User: The target is cell division protein ZapA from Eubacteriales.

Target sequence: MNKVRVTILGKEYVLKTPEKEEYVVGLARTIDRTIREIMKADETLSITSACILASLDAFDAKTKMETDVDNLRFQLKDYINDAMQANNKADELEKRVEQLEDEKKDLENQLSLYTLKAKLDDAAEA

Starting binder: SSRRDRERFARFLEELRESSGDDGSIDVDVDVFEGDEEEVLEEMANADPEEAIGILLALYIMLRQ

Predicted structure:
Amino acid sequence: MNKVRVTILGKEYVLKTPEKEEYVVGLARTIDRTIREIMKADETLSITSACILASLDAFDAKTKMETDVDNLRFQLKDYINDAMQANNKADELEKRVEQLEDEKKDLENQLSLYTLKAKLDDAAEA
Amino acid sequence: SSRRDRERFARFLEELRESSGDDGSIDVDVDVFEGDEEEVLEEMANADPEEAIGILLALYIMLRQ
Repeated sequence: MNKVRVTILGKEYVLKTPEKEEYVVGLARTIDRTIREIMKADETLSITSACILASLDAFDAKTKMETDVDNLRFQLKDYINDAMQANNKADELEKRVEQLEDEKKDLENQLSLYTLKAKLDDAAEA
Repeated sequence: SSRRDRERFARFLEELRESSGDDGSIDVDVDVFEGDEEEVLEEMANADPEEAIGILLALYIMLRQ
């Protein structure tokens, strides 16, 4: 646990958190900026109201991020299925190549025997 | 759960109120903060401005996890 001291809108806050100090300082800066921007856009807003609006934005961002994670999870599942299908096709093609290599070797052996027979037949006529 | 989150949030708010004013700074303990959205907004609406900022900071830390 870390004790982190930050300043937001001129007031100091001390936090006890497992998060890194640089994260907390950055969040404090973001909050300071966000509240100032909200109140600048609508000068009738109190600080508390600006905090409520910032909280709603944070909740909305969390919901959208959860949706994005679900979409990425579906895409990953699709990519895994595609990879499995491609791997299966590669396995089948490897088997076909091995079969064709065996057939080629058999034909090469048959050709060698035929050539030898032809040479033996020619020598016998001589 | 939402019940456990409400209890942790209530304890956080009580600690925040008790800690403020000792040295002019506001103590925020986010370790136990797992707020329900509705409860966070309700507590923020009832808070003074300095407490509301502390609640928002705790919320940002918890949502970033």

Reply: Nothing here has been measured: all structures and all effects on binding are computed predictions.

User: The starting binder is the reference, and its I61 rests against target L15. What does I61M do?

Reply: The mutation is predicted to be harmless, with no gain, so the reference stays. Methionine keeps L15 and reaches target T17, E19, V24 and L27. There seems to be room for a longer side chain, though reach alone brings no benefit.

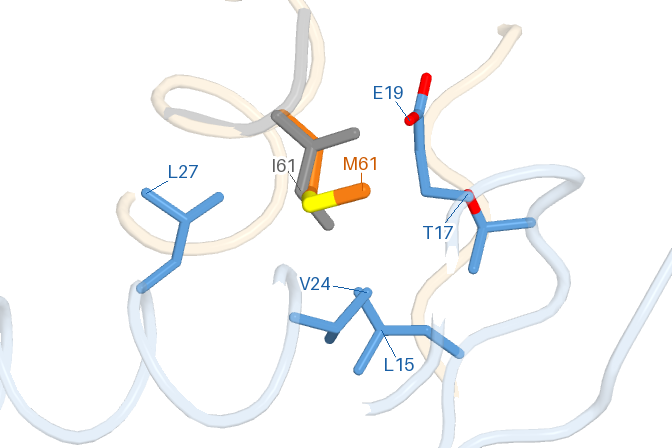
I61M among target L15, T17, E19, V24 and L27, with the old side chain gray, the new one orange and target residues blue. In every panel, a dashed line is a polar contact in that particular model; the text goes by what most predictions agree on, which may be fewer bonds.

User: What about S25P/I26V/Y60E? S25 touches target E12, I26 meets K11 and Y13 while pairing its backbone with E12 and V14, and Y60 lies against L27 and I31.

Reply: Predicted binding is essentially unchanged, and the reference stands. P25 adds target V14, while V26 and E60 keep their partners. Binder R4 gains a salt bridge to target E43, and binder R8 engages M39. A level result could conceal opposing effects.

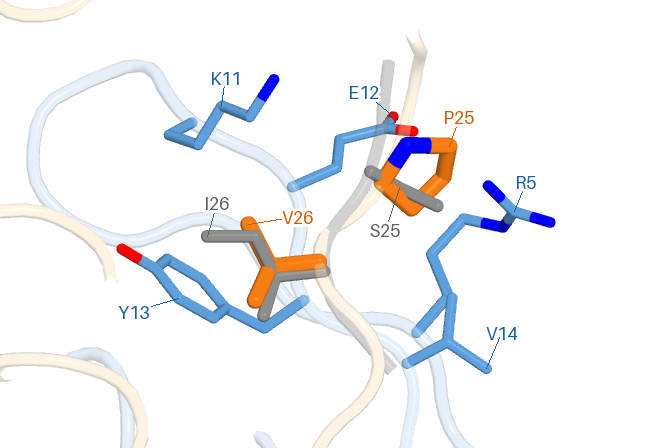
I26V and S25P beside target R5, K11, E12, Y13 and V14.

User: And S25P alone, at that loop position beside target E12?

Reply: This mutant is predicted to bind more tightly and becomes the reference. Proline touches both E12 and V14, and its ring may hold the backbone ready for the strand pairing that follows. That suggests I26V and Y60E together cancelled its benefit in the previous mutant.

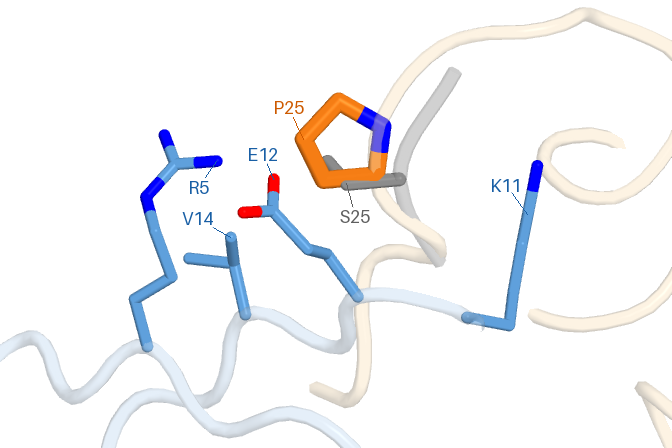
S25P next to target R5, K11, E12 and V14.

User: How does D31T/E34D/M44L fare? D31 and E34 have no lasting contact with the target, and M44 sits against its C51, I52 and S55.

Reply: It brings a large predicted gain, and all three mutations are carried forward. T31 meets target M1, D34 stays uninvolved, and L44 keeps only I52. Binder D29 now touches K16, V30 shifts from L15 to T17, and A47 hydrogen-bonds to the backbone of target T48, while V28 loses Y13 and L41 loses F59. The binder may be seated better overall, but no single mutation can be credited.

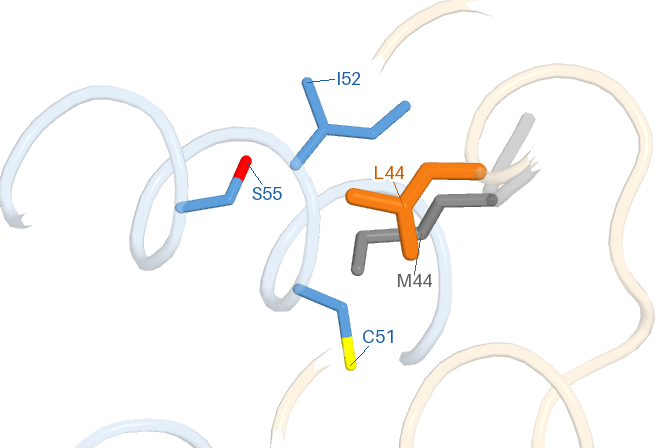
M44L facing target C51, I52 and S55.

User: What happens with I26V/D27E/E50D? I26 pairs with the target strand, D27 grazes its V14, and E50 touches K11 and hydrogen-bonds to the Y13 backbone.

Reply: The predicted effect is neutral, so none is kept. V26 and E27 behave like their predecessors, D50 trades the hydrogen bond for a salt bridge with K11, and binder V28 loses L15. Valine suits strands, which probably explains why the pairing survives.

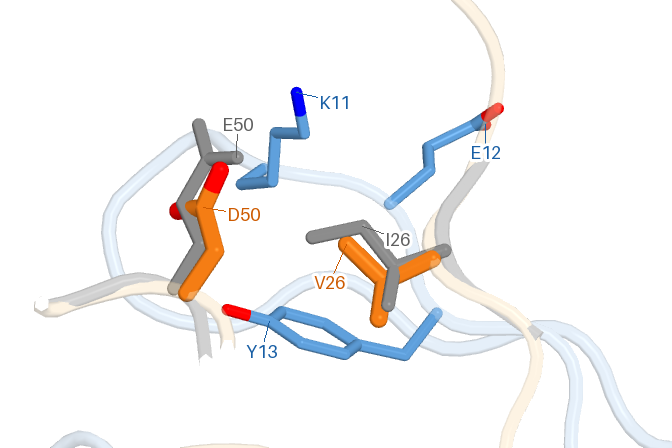
I26V and E50D near target K11, E12 and Y13.

User: How about D22N/D23H/A52M? Both aspartates only brush target K11, and A52 sits against target T48 and C51.

Reply: A large predicted loss rules this mutant out. It cannot be placed reliably on the target, so its contacts are unknown. Methionine may be too big for the space alanine occupies, or removing negative charge near K11 may matter.

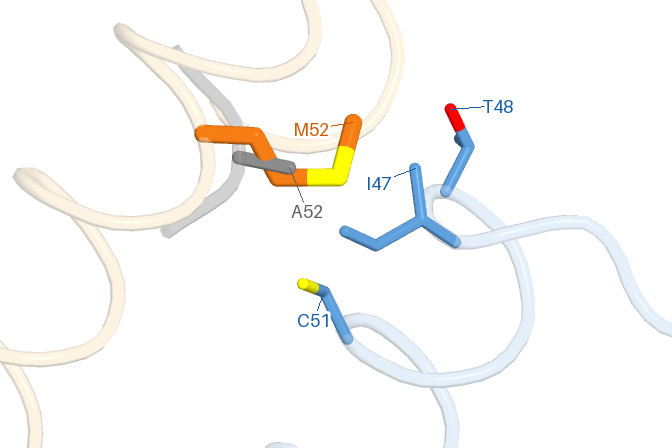
A52M with target I47, T48 and C51.

User: What does E50D/L57I/R64H do? E50 meets target K11 and Y13, L57 lies among I8, Y13, L15 and I31, and R64 forms a salt bridge with E19.

Reply: It is predicted to bind about as well as the reference, which stays. D50 again bridges to K11, I57 keeps the same partners, and H64 gives up E19 for faint contact with target Y23 and L27. The hydrophobic patch around binder position 57 seems to accept either branched side chain.

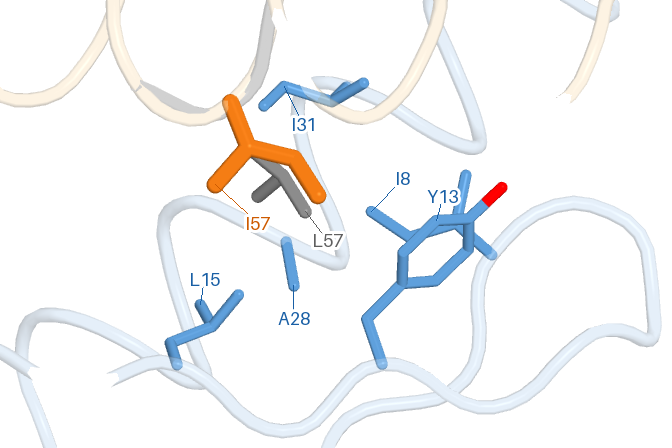
L57I among target I8, Y13, L15, A28 and I31.

User: And I26V/E37P/I53V? I26 lies along the target strand, E37 touches target F59, and I53 reaches I8, L9, Y13, I35 and I47.

Reply: Together they are predicted to be harmless but no help, and the reference holds. V26 keeps its pairing and P37 keeps F59, while the shorter V53 retains only I8 and Y13. Binder L56 picks up I35 and I61 picks up L15, which may compensate.

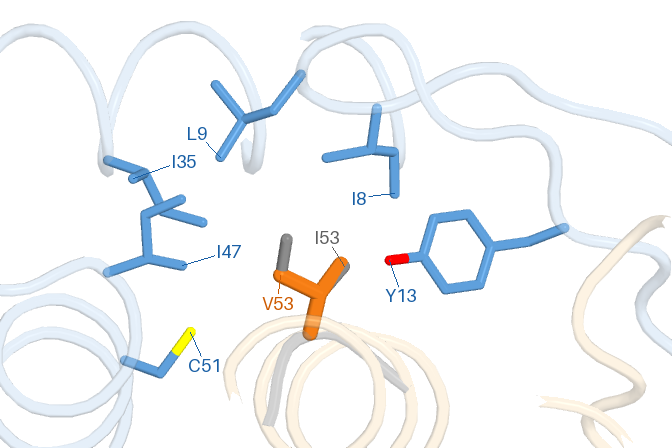
I53V with target I8, L9, Y13, I35, I47 and C51.

User: What about D22L/E37W/A47K? D22 skims target K11, E37 touches F59, and A47 hydrogen-bonds to the T48 backbone.

Reply: This is a poorer predicted binder and is set aside. L22 makes no lasting contact, W37 still meets F59, and K47 keeps the hydrogen bond. Binder V40 and L59 both lose target F59, so tryptophan may crowd out its neighbours, though the other mutations could contribute.

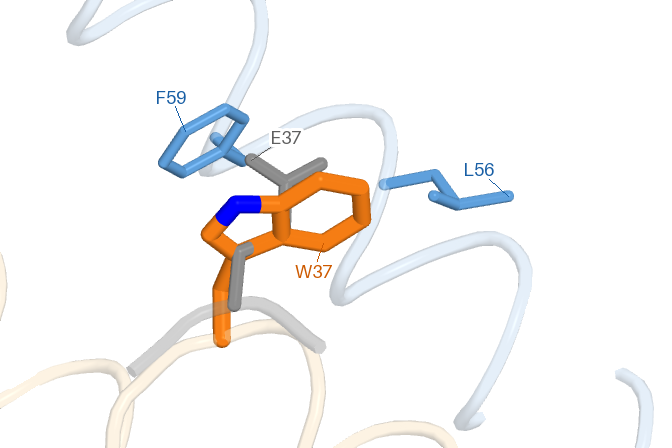
E37W beside target L56 and F59.

User: How does I26V/E37I/Y60L compare? I26 pairs with the target strand, E37 touches F59, and Y60 spans target L27, I31 and A58.

Reply: The mutant is predicted to bind more weakly, so the reference remains. V26 and I37 keep their partners, but L60 misses A58 and binder V40 loses F59. Since I26V also appears in neutral mutants, the other two mutations are likelier causes.

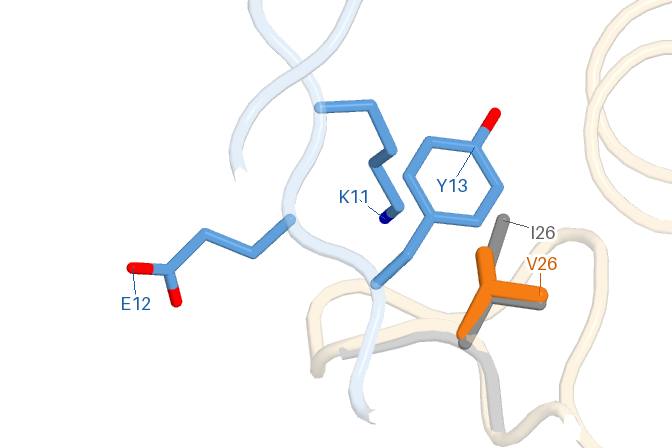
I26V against target K11, E12 and Y13.

User: What comes of P25S/V28I/Y60F? P25 touches target E12 and V14, V28 touches L15 and pairs with V14 and K16, and Y60 spans L27, I31 and A58.

Reply: The combination is predicted to be harmful and is dropped. S25 loses V14, I28 keeps the pairing but swaps L15 for Y13, and F60 retains the tyrosine's partners. New salt bridges to target R5, K11 and K16 do not rescue it. Undoing the proline, which helped on its own, plausibly accounts for some of the loss.

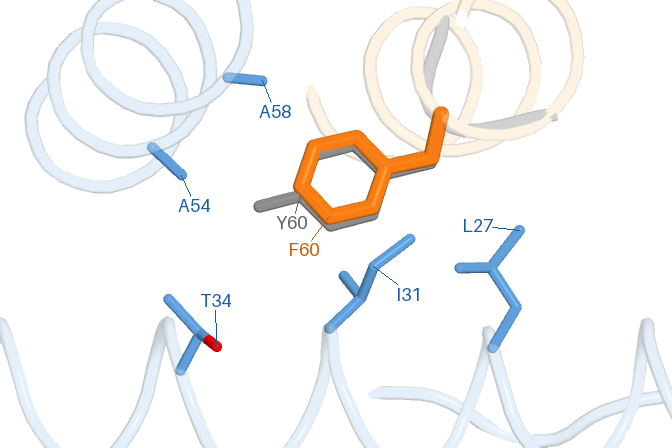
Y60F with target L27, I31, T34, A54 and A58.

User: And I26Y/L44V/L63D? I26 sits against target K11 and Y13, L44 against I52, and L63 against A58, F59 and K62.

Reply: Predicted binding is far weaker, with no trustworthy arrangement of the complex, and the reference is unchanged. Tyrosine may be too bulky for the strand junction, valine favors helices less than leucine does, and aspartate puts charge against a largely nonpolar patch. Any of these could be responsible.

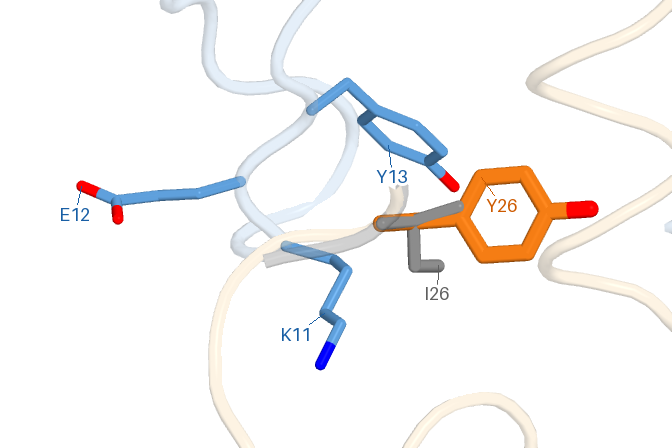
I26Y near target K11, E12 and Y13.

User: What does G35A/L57I/I61F do? G35 is clear of the target, L57 lies among its I8, Y13, L15 and I31, and I61 touches L27 in this reference.

Reply: The result is a predicted gain, making this the new reference. A35 stays clear, I57 keeps the same partners, and F61 spreads across target L15, E19, Y23, V24 and L27. Binder D29 also gains a salt bridge to K16, and L63 a hydrogen bond to the K62 backbone. A rigid ring may fill this hollow better than the flexible methionine did, although I61F is not tested alone.

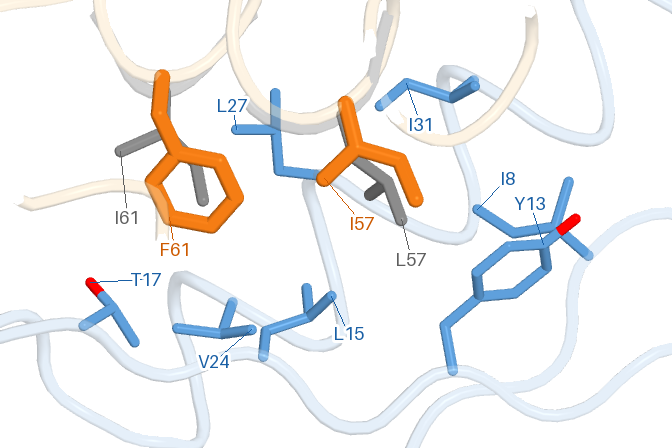
L57I and I61F among target I8, Y13, L15, T17, V24, L27 and I31.

User: How about D27E/E51V/I53V? D27 grazes target V14, E51 has no regular partner, and I53 touches I8, L9, Y13 and I47.

Reply: There is no appreciable predicted change, so the reference stays. E27 and V51 remain peripheral, and V53 again keeps only I8 and Y13. Those may be the contacts that matter most at this position.

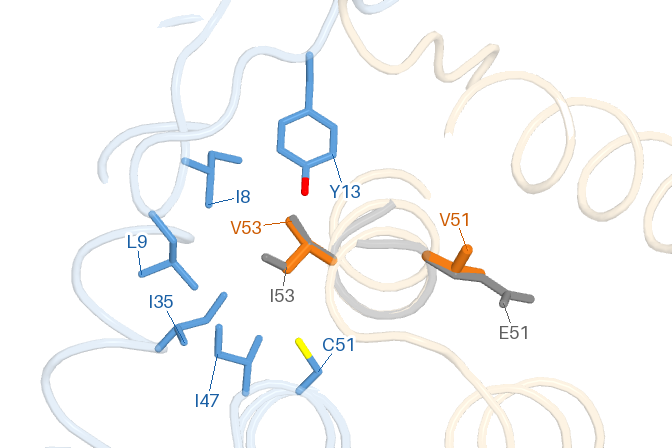
I53V and E51V, shown with target I8, L9, Y13, I35, I47 and C51.

User: What about D36L? D36 makes only glancing contact with target F59.

Reply: It is predicted to be harmful and is not kept. L36 has no stable partner, binder L44 loses the contact it has regained with target C51, and L63 loses its hydrogen bond to K62. Direct contacts explain little here. Aspartate may cap the start of the binder's second helix, which leucine cannot do.

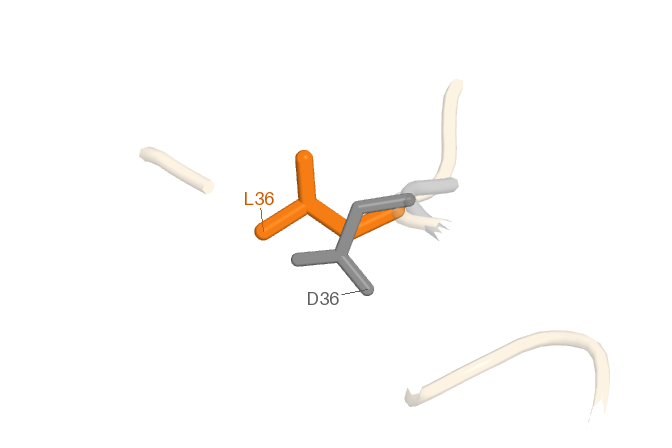
D36L, with no target residue near enough to be drawn.

User: And P49K/L56Q/L63N? P49 touches target I47, L56 nestles among I31, I35, C51, A54 and S55, and L63 meets A58, F59 and K62.

Reply: This is a much poorer predicted binder, and it is discarded. K49 keeps I47, but Q56 exchanges its whole hydrophobic contact for a hydrogen bond to S55, and N63 retains only K62. Polar side chains probably suit this nonpolar surface badly, though their separate costs are unknown.

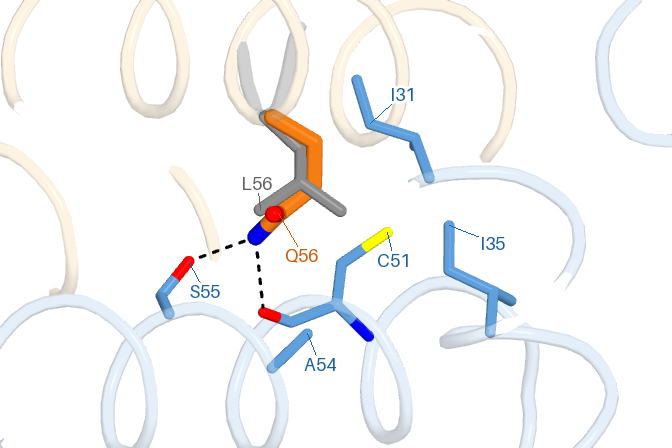
L56Q facing target I31, I35, C51, A54 and S55.

User: Which design is best overall?

Reply: The design carrying S25P/D31T/E34D/G35A/M44L/L57I/I61F, which is predicted to bind far more tightly than the start.

Final binder: SSRRDRERFARFLEELRESSGDDGPIDVDVTVFDADEEEVLEELANADPEEAIGILIALYFMLRQ

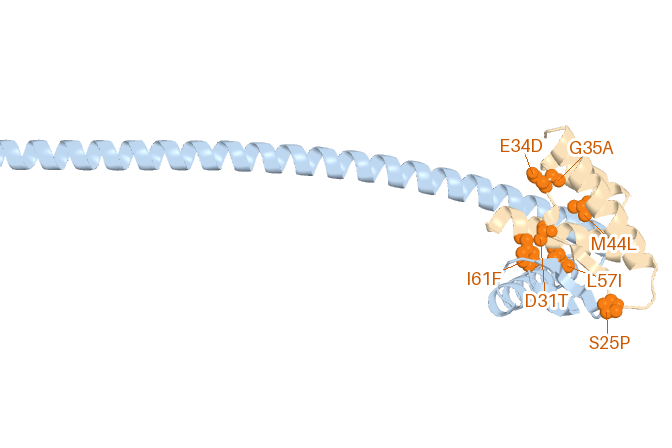
The final complex, with the target pale blue, the binder pale orange and side chains that differ from the start as orange spheres.

User: What does this target want from a binder?

Reply: The predictions favor a strand that pairs with target E12, V14 and K16, alongside a hydrophobic helix face. For the strand, they favor proline at binder position 25, followed by compact branched residues at 26 and 28.

On the helix, they favor isoleucine or valine at 53 and leucine or isoleucine at 57, against target I8 and Y13. Leucines at 56 and 63 cover the nonpolar surface that includes target I31, A54, A58 and F59. Y60 is worth keeping against L27 and I31, and phenylalanine at 61 appears to suit the hollow by L15, Y23 and V24. Binder L44 meets target C51 and I52, and D36 matters despite scant contact.

Extra salt bridges are no guarantee of a predicted gain. The predictions argue against leucine at 36 and, from combined mutants only, against polar residues at 56 and 63 or bulky ones at 26, 37 and 52.